The target is a restriction endonuclease from Flavobacteriales, possibly one domain of it.

Target sequence: MIQTIENPETVKELLESIVTHLENRGYENIKADHPDYETPTKFIQQNDESELIPDVTARRNGSKYYFEIAQKTDKKDELVSKWKLLATMAHIKNSQFKVFVPHGSMQFTRRILKQNNIDAGVVSI

Starting minibinder sequence: QKAFFASGEEDDEERWRRLRELKRYYRRYMKNPGSEKLKREFQKQLEEFLRYNGVDVIIAYFQ

In silico complex, binder last:
């Protein structure tokens, strides 16, 4: 989702806020799909070899957590597939998948999570 | 309890069964992370679980 944000300054400010939020909560080894950060581990889709890169990953108490920044999109199937993957990976690692929700995207986010049975924490930003 | 994929009762039971099996393969792989056999077995199980949930992904990642 980071890559769908058109304004680079908005992306950087939002990401800095998220990183501060995570550091304040004991997360370490924070990675993000942004040039100023180390790239999170990628996933490869079978059908077309496209890459799925988590927006943010971090570690806490030895567990790897996955985070996404919610943005409204018409490409809901791709979003749902990505979020189902991340929620599954978090669960098998005994951690959590969490979605950071900017102003104006909460209804969209909760609808996606509910309609697709995706287990995720939701954090307003 | 309806923790991870809350839906109908029968769907919950089958989904939880598949998730427990996936975690079993993950734990086996984590005990011997250098084993290519266990890695491939885990990846296959993960792909099958995701396909059950409508996601078709080949998993190539470095943890």
């Amino acid at each position: 989702m980071i890559q769908t944000i058109e304004n680079p300054e908005t992306v950087k400010e939002l990401l800095e806020s998220i990183v501060t939020h995570l550091e304040n909560r004991g997360y370490e080894n924070i990675k993000a799909d942004h040039p100023d950060y180390e790239t999170p581990t990628k996933f490869i889709q079978q059908n077309d070899e496209s890459e799925l890169i988590p927006d943010v990953t971090a570690r806490r108490n030895g567990s790897k957590y996955y985070f996404e920044i919610a943005q409204k999109t018409d490409k809901k199937d791709e979003l749902v597939s990505k979020w189902k993957l991340l929620a599954t990976m978090a669960h098998i690692k005994n951690s959590q998948f969490k979605v950071f929700v900017p102003h104006g995207s909460m209804q969209f986010t909760r609808r996606i999570l509910k309609q697709n049975n995706i287990d995720a924490g939701v954090v307003s930003i | 309890q309806k923790a991870f994929f809350a839906s109908g009762e029968e769907d919950d039971e089958e989904r939880w069964r598949r998730l427990r099996e996936l975690k079993r393969y993950y734990r086996r792989y984590m005990k011997n992370p250098g084993s290519e056999k266990l890695k491939r077995e885990f990846q296959k199980q993960l792909e099958e679980f995701l396909r059950y949930n409508g996601v078709d992904v080949i998993i190539a990642y470095f943890q």

All structures and outcomes here are computational predictions, not measurements.

## Variant 1: positions 52 and 55

Q: How is predicted binding affected by phenylalanine in place of the binder's Tyr52 and alanine in place of its Val55?

A: It isn't, really. Position 52, in the binder's second helix, makes no lasting contact with either ring. In the tail that follows, Ala55 rests against target Ser81 and Lys84 as valine does, so a smaller nonpolar group seems sufficient. The starting sequence remains the best design so far.

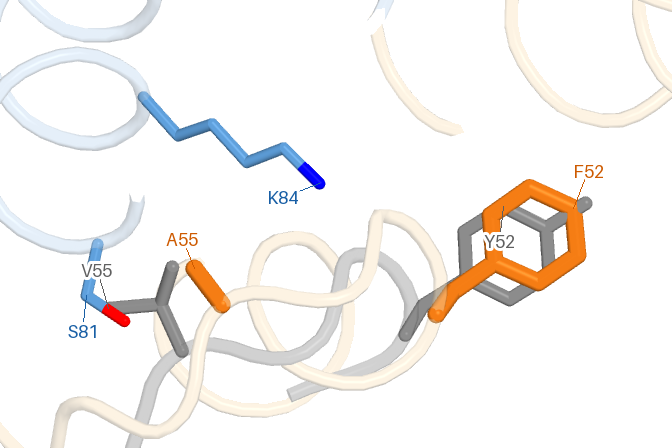
Alanine in place of Val55 and phenylalanine in place of Tyr52, with old side chains gray, new ones orange, and target Ser81 and Lys84 blue. Each close-up shows one of several predicted models, with close polar atoms joined by dashes; the text follows the consensus of the predictions, so the two can differ.

## Variant 2: positions 3 and 58

Q: How do valine in place of Ala3 and phenylalanine in place of Ile58 rate as changes to the binder?

A: Harmful, by prediction. Position 3 has no stable contact either way. In the tail, Ile58 lies against target Gln46 and forms a backbone hydrogen bond with target Ile44, a strand residue. Phe58 loses both and only grazes Ile44 and Gln45, so its bulky ring may disturb the backbone pairing. Neither change is kept.

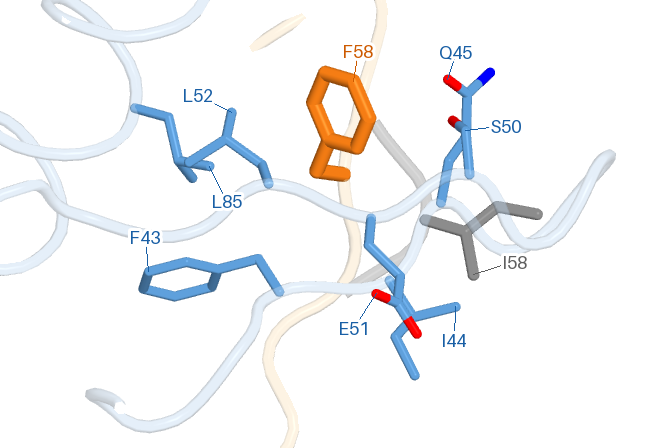
Phenylalanine in place of Ile58, with the old binder overlaid on the new pose and target residues including Phe43, Ile44 and Gln45.

## Variant 3: positions 4 and 61

Q: Does the binder gain or lose affinity with methionine in place of Phe4 and arginine in place of Tyr61?

A: Neither; predicted affinity is about the same. Met4 gives up the ring's contacts with target Thr88 and His91. Arg61 trades target Thr41 and Phe43 for Ile44, while binder Gln63 picks up Thr41. The new contacts may offset the lost ones. The changes are set aside.

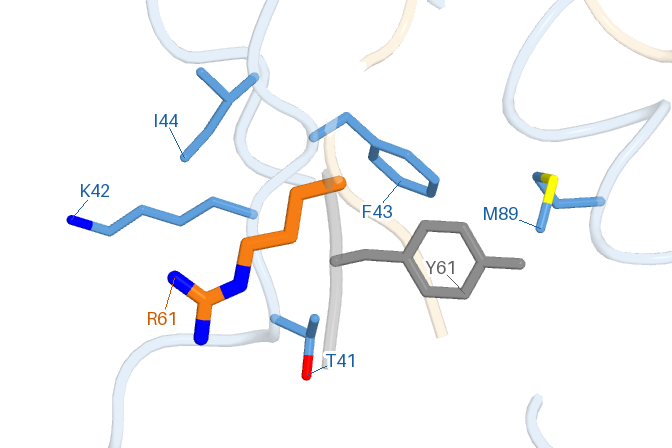
Arginine in place of Tyr61, shown with target Thr41, Lys42, Phe43, Ile44 and Met89.

## Variant 4: positions 26 and 55

Q: Methionine in place of Tyr26 and serine in place of Val55: good or bad for binding?

A: Bad; predicted binding drops sharply. Tyr26, in the binder's first helix, leans on target Ile92 and Lys93 and hydrogen bonds to the lysine, while Val55 covers target Ser81 and Lys84. The variant cannot be placed reliably on the target, so its contacts are unknown. Losing the ring and its hydroxyl could matter, as could making position 55 polar. Both changes are dropped.

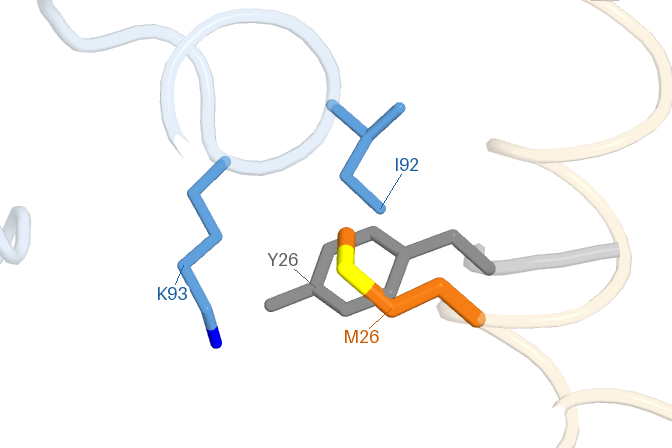
Methionine in place of Tyr26, shown with target Ile92 and Lys93.

## Variant 5: positions 23 and 57

Q: Are tyrosine in place of Lys23 and alanine in place of Val57 predicted to strengthen or weaken binding?

A: To weaken it greatly. Binder Lys23 touches target Ile92 and hydrogen bonds to Asn94, a double role suited to a long carbon chain with a polar tip. Binder Val57 meets target Gln45. No dependable bound arrangement emerges for the variant. A rigid ring at 23 may fit poorly, or alanine may leave too little surface at 57. Neither is retained.

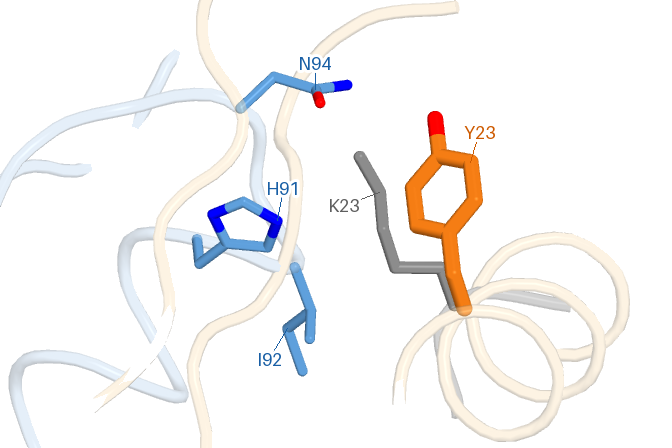
Tyrosine in place of Lys23, with the variant overlaid on the earlier pose beside target His91, Ile92 and Asn94.

## Variant 6: positions 46 and 60

Q: What happens to affinity with tyrosine in place of Leu46 and leucine in place of Ala60?

A: Computed affinity falls steeply. Leu46, in the binder's second helix, makes a nonpolar contact with target Met89, whereas Ala60 only skims target Lys42, Phe43 and Ile44. The variant's placement is uncertain. Crowding by the larger tyrosine is plausible, though its effect cannot be separated from that of Leu60. The pair is discarded.

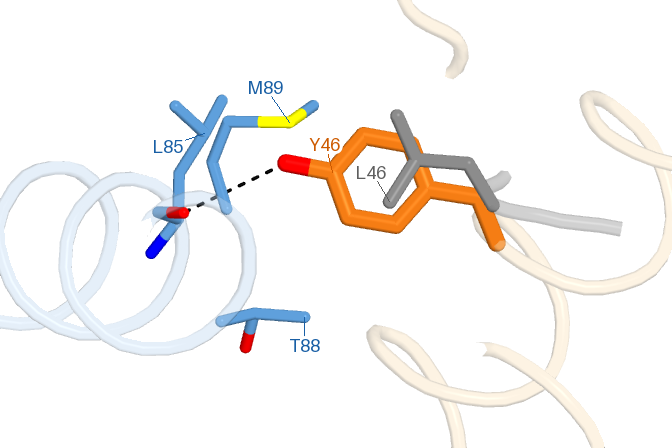
Tyrosine in place of Leu46, shown with target Leu85, Thr88 and Met89.

## Variant 7: positions 50 and 54

Q: How is binding affected by lysine in place of Leu50 and asparagine in place of Gly54?

A: Very negatively, in the model. Binder Leu50 sits against Leu85 and Thr88 on the target's helix, and Gly54 brushes target Ser81. The variant has no trustworthy docked structure. A charge probably suits that largely nonpolar patch poorly, and losing glycine may also restrict the turn into the tail. The starting design stays.

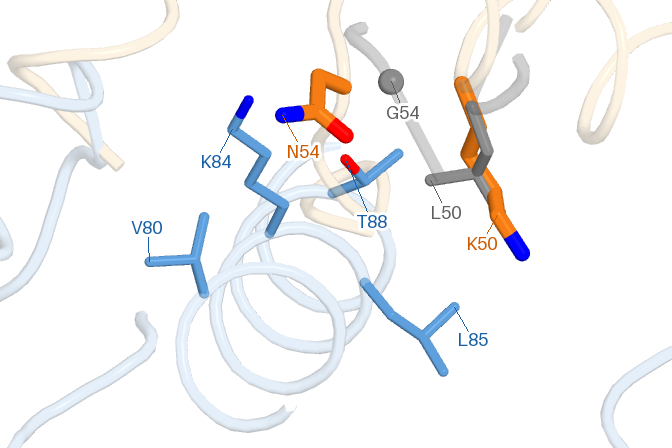
Lysine in place of Leu50 and asparagine in place of Gly54, overlaid on the earlier pose with target Val80, Lys84, Leu85 and Thr88.

## Variant 8: positions 7 and 58

Q: How do alanine in place of Ser7 and arginine in place of Ile58 rate for binding?

A: Neutral, by prediction. Neither residue at 7 engages the target steadily. Arg58 still lies against target Gln46, adds a hydrogen bond to it, and moves its backbone pairing from target Ile44 to Gln46. Position 58 apparently tolerates a polar side chain, but the changes are not carried forward.

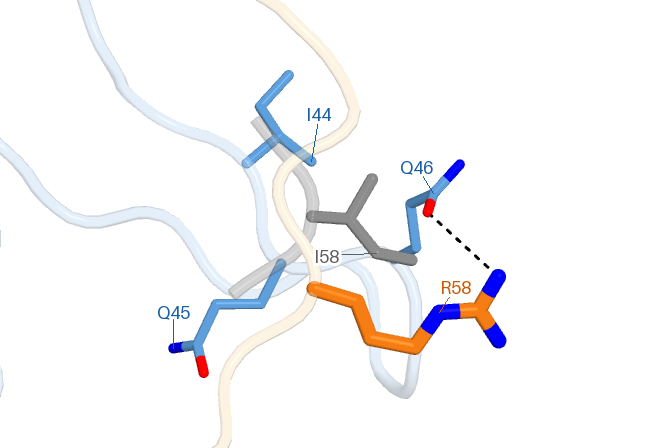
Arginine in place of Ile58, shown with target Ile44, Gln45 and Gln46.

## Variant 9: positions 5 and 57

Q: Does the binder gain or lose affinity with alanine in place of Phe5 and leucine in place of Val57?

A: It gains predicted affinity. Val57 reaches only target Gln45, while the longer Leu57 also reaches Ser81 and Leu85, plausibly filling space between the target's strand and helix. Ala5 sheds faint contacts with target Thr88 and Asn117. Leucine offers the clearer explanation, though neither change is tested alone. Both enter the best design so far.

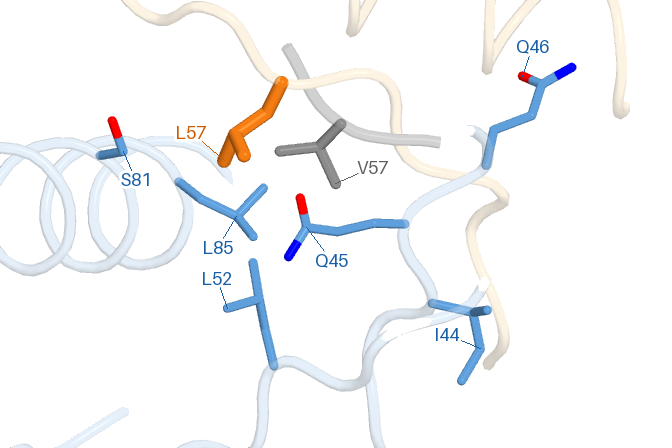
Leucine in place of Val57, shown with target residues including Gln45, Leu52, Ser81 and Leu85.

## Variant 10: positions 49 and 63

Q: Glutamine in place of Phe49 and arginine in place of Gln63: good or bad for binding?

A: Bad; modelled binding drops a long way. Phe49, in the binder's second helix, presses on target Thr88, which Gln49 hardly reaches. The binder's terminal residue is marginal either way: Gln63 grazes target Thr41 and Lys64, and Arg63 only Thr41. Losing the broad nonpolar ring is the likelier cause. Neither change stays.

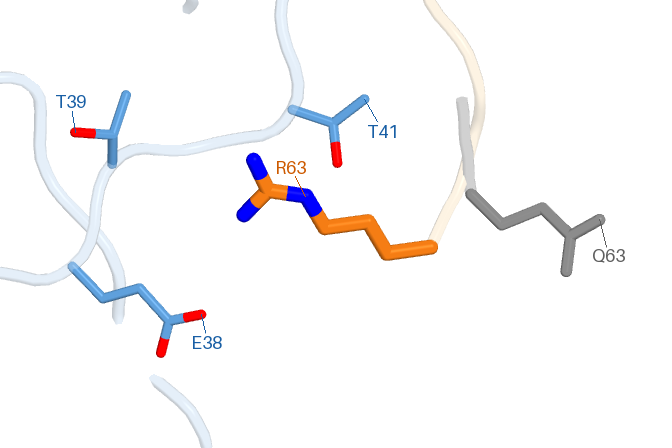
Arginine in place of Gln63, with the old binder overlaid on the new pose beside target Glu38, Thr39 and Thr41.

## Variant 11: positions 59 and 62

Q: Are methionine in place of Ile59 and glutamate in place of Phe62 predicted to strengthen or weaken binding?

A: To weaken it. Ile59 nestles against target Phe43 and Leu85, while Met59 merely skims target residues 44 to 46. Phe62 only brushes target Lys42, whereas Glu62 meets target Thr41, forms salt bridges with Lys64 and Lys93, and hydrogen bonds to Tyr66. Elsewhere, binder Tyr26 loses its hydrogen bond to Lys93, and binder Leu57 leaves Ser81. The new charge pairs seem not to repay the losses, and the variant is dropped.

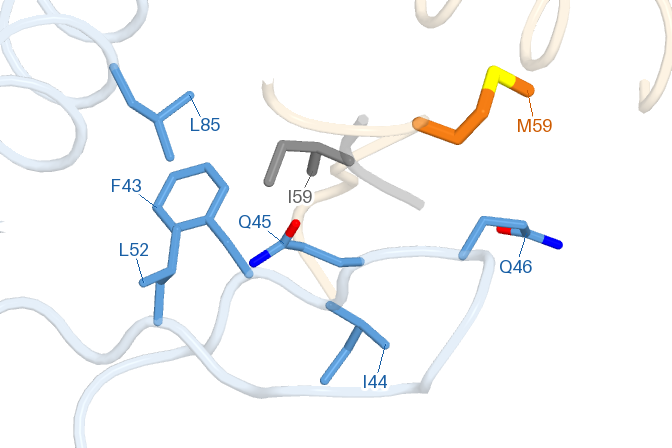
Methionine in place of Ile59, shown with target residues including Phe43, Ile44, Gln45 and Leu85.

## Variant 12: positions 58 and 63

Q: What happens to affinity with methionine in place of Ile58 and arginine in place of Gln63?

A: Expected affinity holds steady. In the best design so far, Ile58 now pairs its backbone with target Gln46 as well as resting on it, and Met58 does both too. Arg63 gains a backbone hydrogen bond to target Lys93 as binder Tyr26 loses its own bond there, perhaps an even trade. Neither change is adopted.

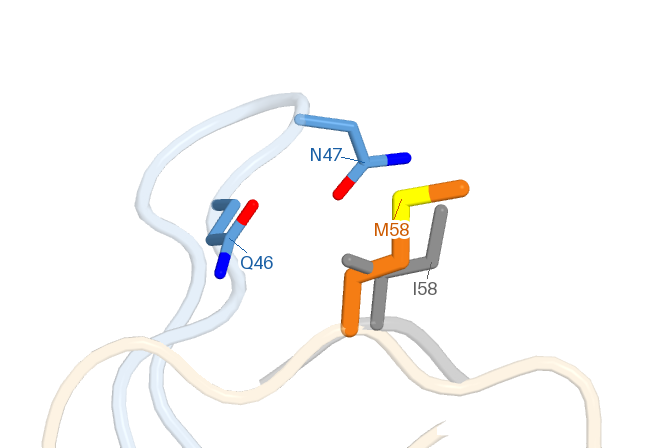
Methionine in place of Ile58, shown with target Gln46 and Asn47.

## Variant 13: positions 59 and 62

Q: How is binding affected by valine in place of Ile59 and glutamate in place of Phe62?

A: Negatively, by prediction. The shorter Val59 keeps target Phe43 but loses Leu85. Glu62 again bonds with target Lys64, Lys93 and Tyr66, and also lies against Phe43 and Met89, while binder Ala60 gains contact with target Ile44. Both variants at 59 lose Leu85, suggesting that this contact matters. Both also carry Glu62, however, and stripping water from its charge may be costly. The pair is not kept.

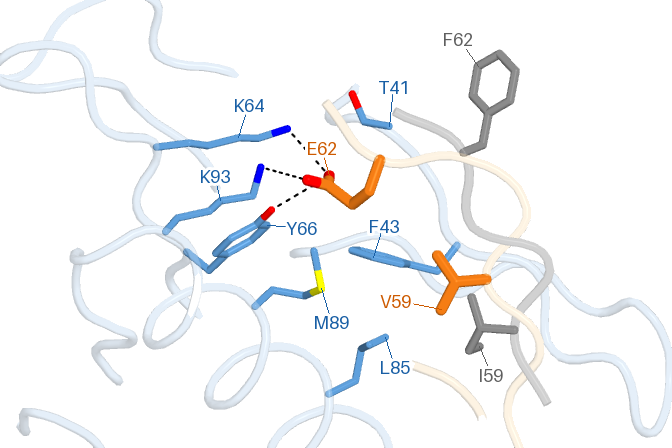
Valine in place of Ile59 and glutamate in place of Phe62, with target residues including Phe43, Lys64, Tyr66, Leu85 and Lys93.

## Variant 14: positions 58 and 60

Q: How do asparagine in place of Ile58 and arginine in place of Ala60 rate for binding?

A: Beneficial, according to the model. Both backbone pairings persist, 58 with target Gln46 and 60 with target Ile44. Asn58 adds a hydrogen bond to Gln46. Arg60 stretches across Ile44 and Gln46 and forms a salt bridge with target Glu49. An extra bond to Gln46 brings no gain in variant 8, so Arg60 may contribute more, though it is not isolated. Both changes join the best design so far.

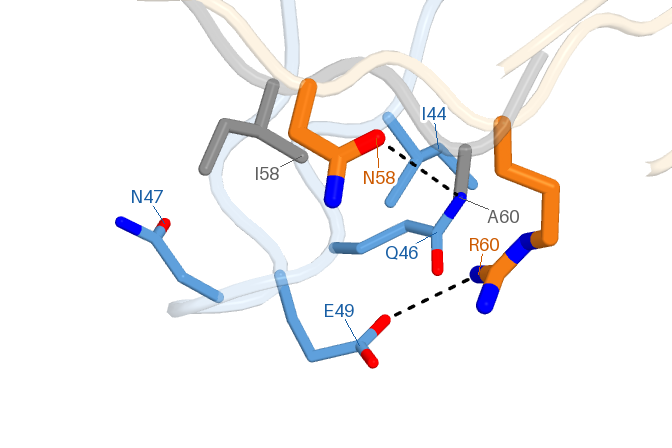
Asparagine in place of Ile58 and arginine in place of Ala60, with target Ile44, Gln46, Asn47 and Glu49.

## Variant 15: positions 60 and 61

Q: Does the binder gain or lose affinity with tryptophan in place of Arg60 and leucine in place of Tyr61?

A: It loses a great deal of predicted affinity. Trp60 preserves the contacts with target Ile44 and Gln46 but cannot form the salt bridge. Tyr61 by now touches target Phe43 and Met89 and hydrogen bonds to Lys93; Leu61 retains only Phe43. Binder Asn58 also loses its extra bond to Gln46. Nonpolar bulk seems a poor substitute for these polar links, and both changes are discarded.

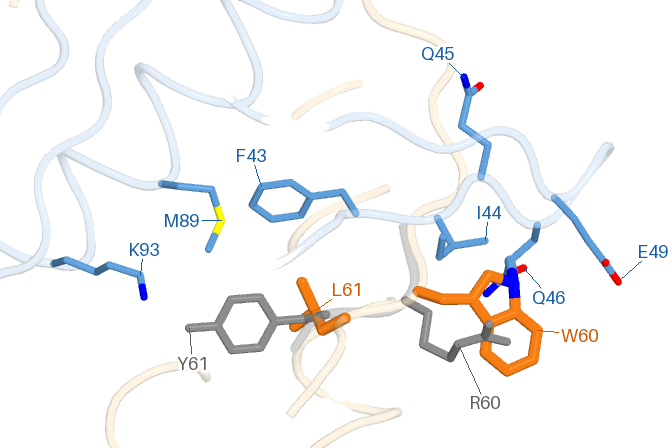
Tryptophan in place of Arg60 and leucine in place of Tyr61, with target residues including Phe43, Ile44, Glu49, Met89 and Lys93.

## Variant 16: positions 61 and 62

Q: Tryptophan in place of Tyr61 and methionine in place of Phe62: good or bad for binding?

A: Bad; computed binding drops. Trp61 scarcely meets target Phe43 and loses Met89 and Lys93. Met62 gives up the contact Phe62 now makes with target Ile44, and binder Asn58 loses its extra bond to Gln46. Position 61 tolerates arginine in variant 3, so its demands may have tightened as the tail's contacts shifted, or Met62 may be responsible. Neither change is retained.

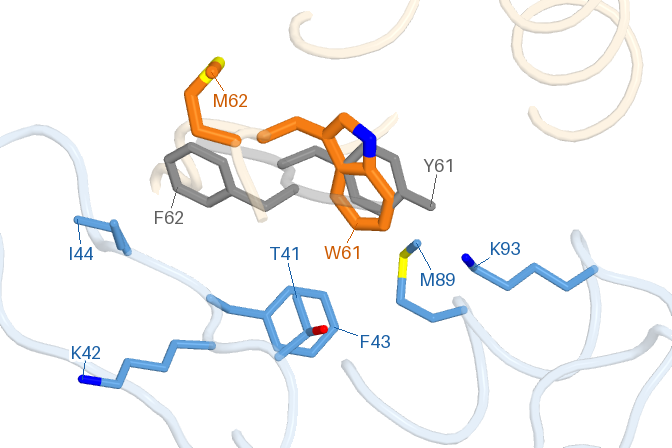
Tryptophan in place of Tyr61 and methionine in place of Phe62, with target residues including Phe43, Ile44, Met89 and Lys93.

## Variant 17: positions 23 and 50

Q: Are serine in place of Lys23 and glycine in place of Leu50 predicted to strengthen or weaken binding?

A: To weaken it severely. The short Ser23 loses the hydrogen bond to target Asn94 and only grazes His91 and Ile92. Gly50 loses target Leu85 and just brushes Gln46, and the binder sits differently overall. Trimming a contact from each helix probably unseats it, and glycine may also destabilize the second helix. The variant is set aside.

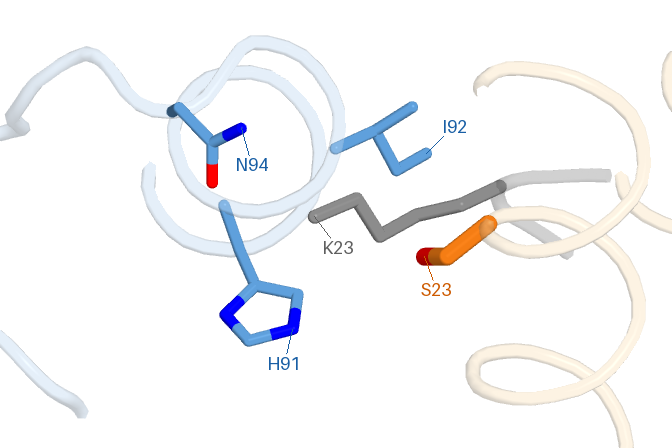
Serine in place of Lys23, shown with target His91, Ile92 and Asn94.

## Variant 18: positions 19 and 22

Q: What happens to affinity with lysine in place of Leu19 and asparagine in place of Leu22?

A: Predicted affinity falls sharply. In the binder's first helix, position 19 still touches target His91 and position 22 still touches target Ile92, so the local contacts do not explain the fall. Polar groups may be costly to bury there, and the salt bridge from binder Arg60 to target Glu49 also disappears. Both leucines stay.

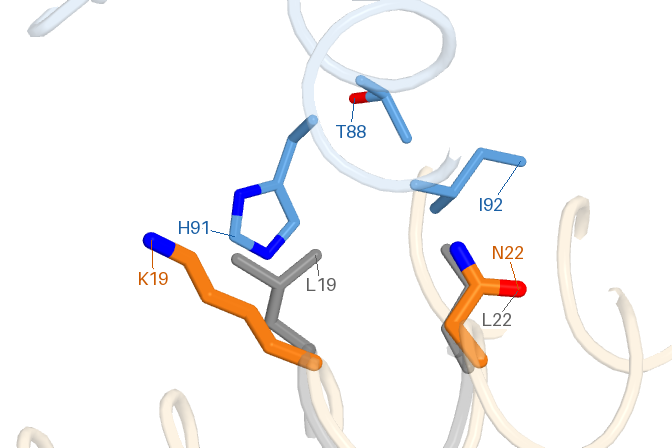
Lysine in place of Leu19 and asparagine in place of Leu22, with target Thr88, His91 and Ile92.

## The overall best design

Variant 14 is the overall best, carrying Ala5, Leu57, Asn58 and Arg60. It is predicted to bind far better than the start, with a confidently modelled interface.

Final sequence: QKAFAASGEEDDEERWRRLRELKRYYRRYMKNPGSEKLKREFQKQLEEFLRYNGVDLNIRYFQ

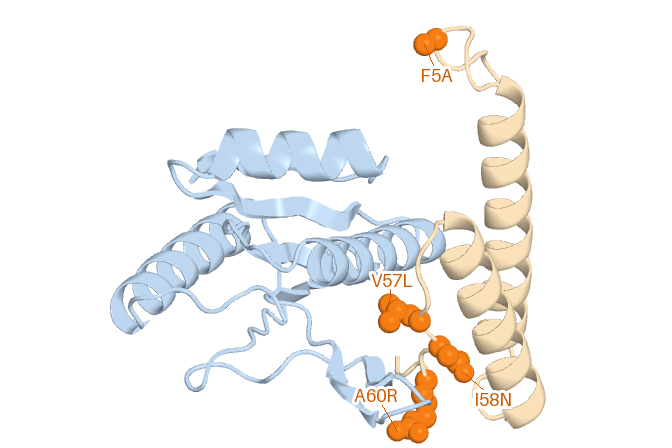
The whole final complex, with the target pale blue, the binder pale orange and side chains that differ from the start as orange spheres.

## What the predictions favor

Because the changes come in pairs, single-position preferences are inferences. Along the target's helix, from Leu85 to Ile92, the predictions favor a nonpolar binder face: Leu19, Leu22, Phe42, Leu46, Phe49 and Leu50. Beside it, binder Lys23 and Tyr26 combine carbon surface with hydrogen bonds to target Asn94 and Lys93.

In the binder's tail, they favor backbone pairing with target Ile44 and Gln46, supported by a small nonpolar residue at 55, leucine at 57 and isoleucine at 59. Position 58 accepts asparagine, isoleucine, methionine or arginine. Arginine at 60 reaches target Glu49, with tyrosine at 61 and phenylalanine at 62 covering target Phe43 and Ile44.

They disfavor polar or much smaller residues on the nonpolar face, bulky rings at 46 or 58, and giving up the packing of Ile59 in exchange for salt bridges at 62.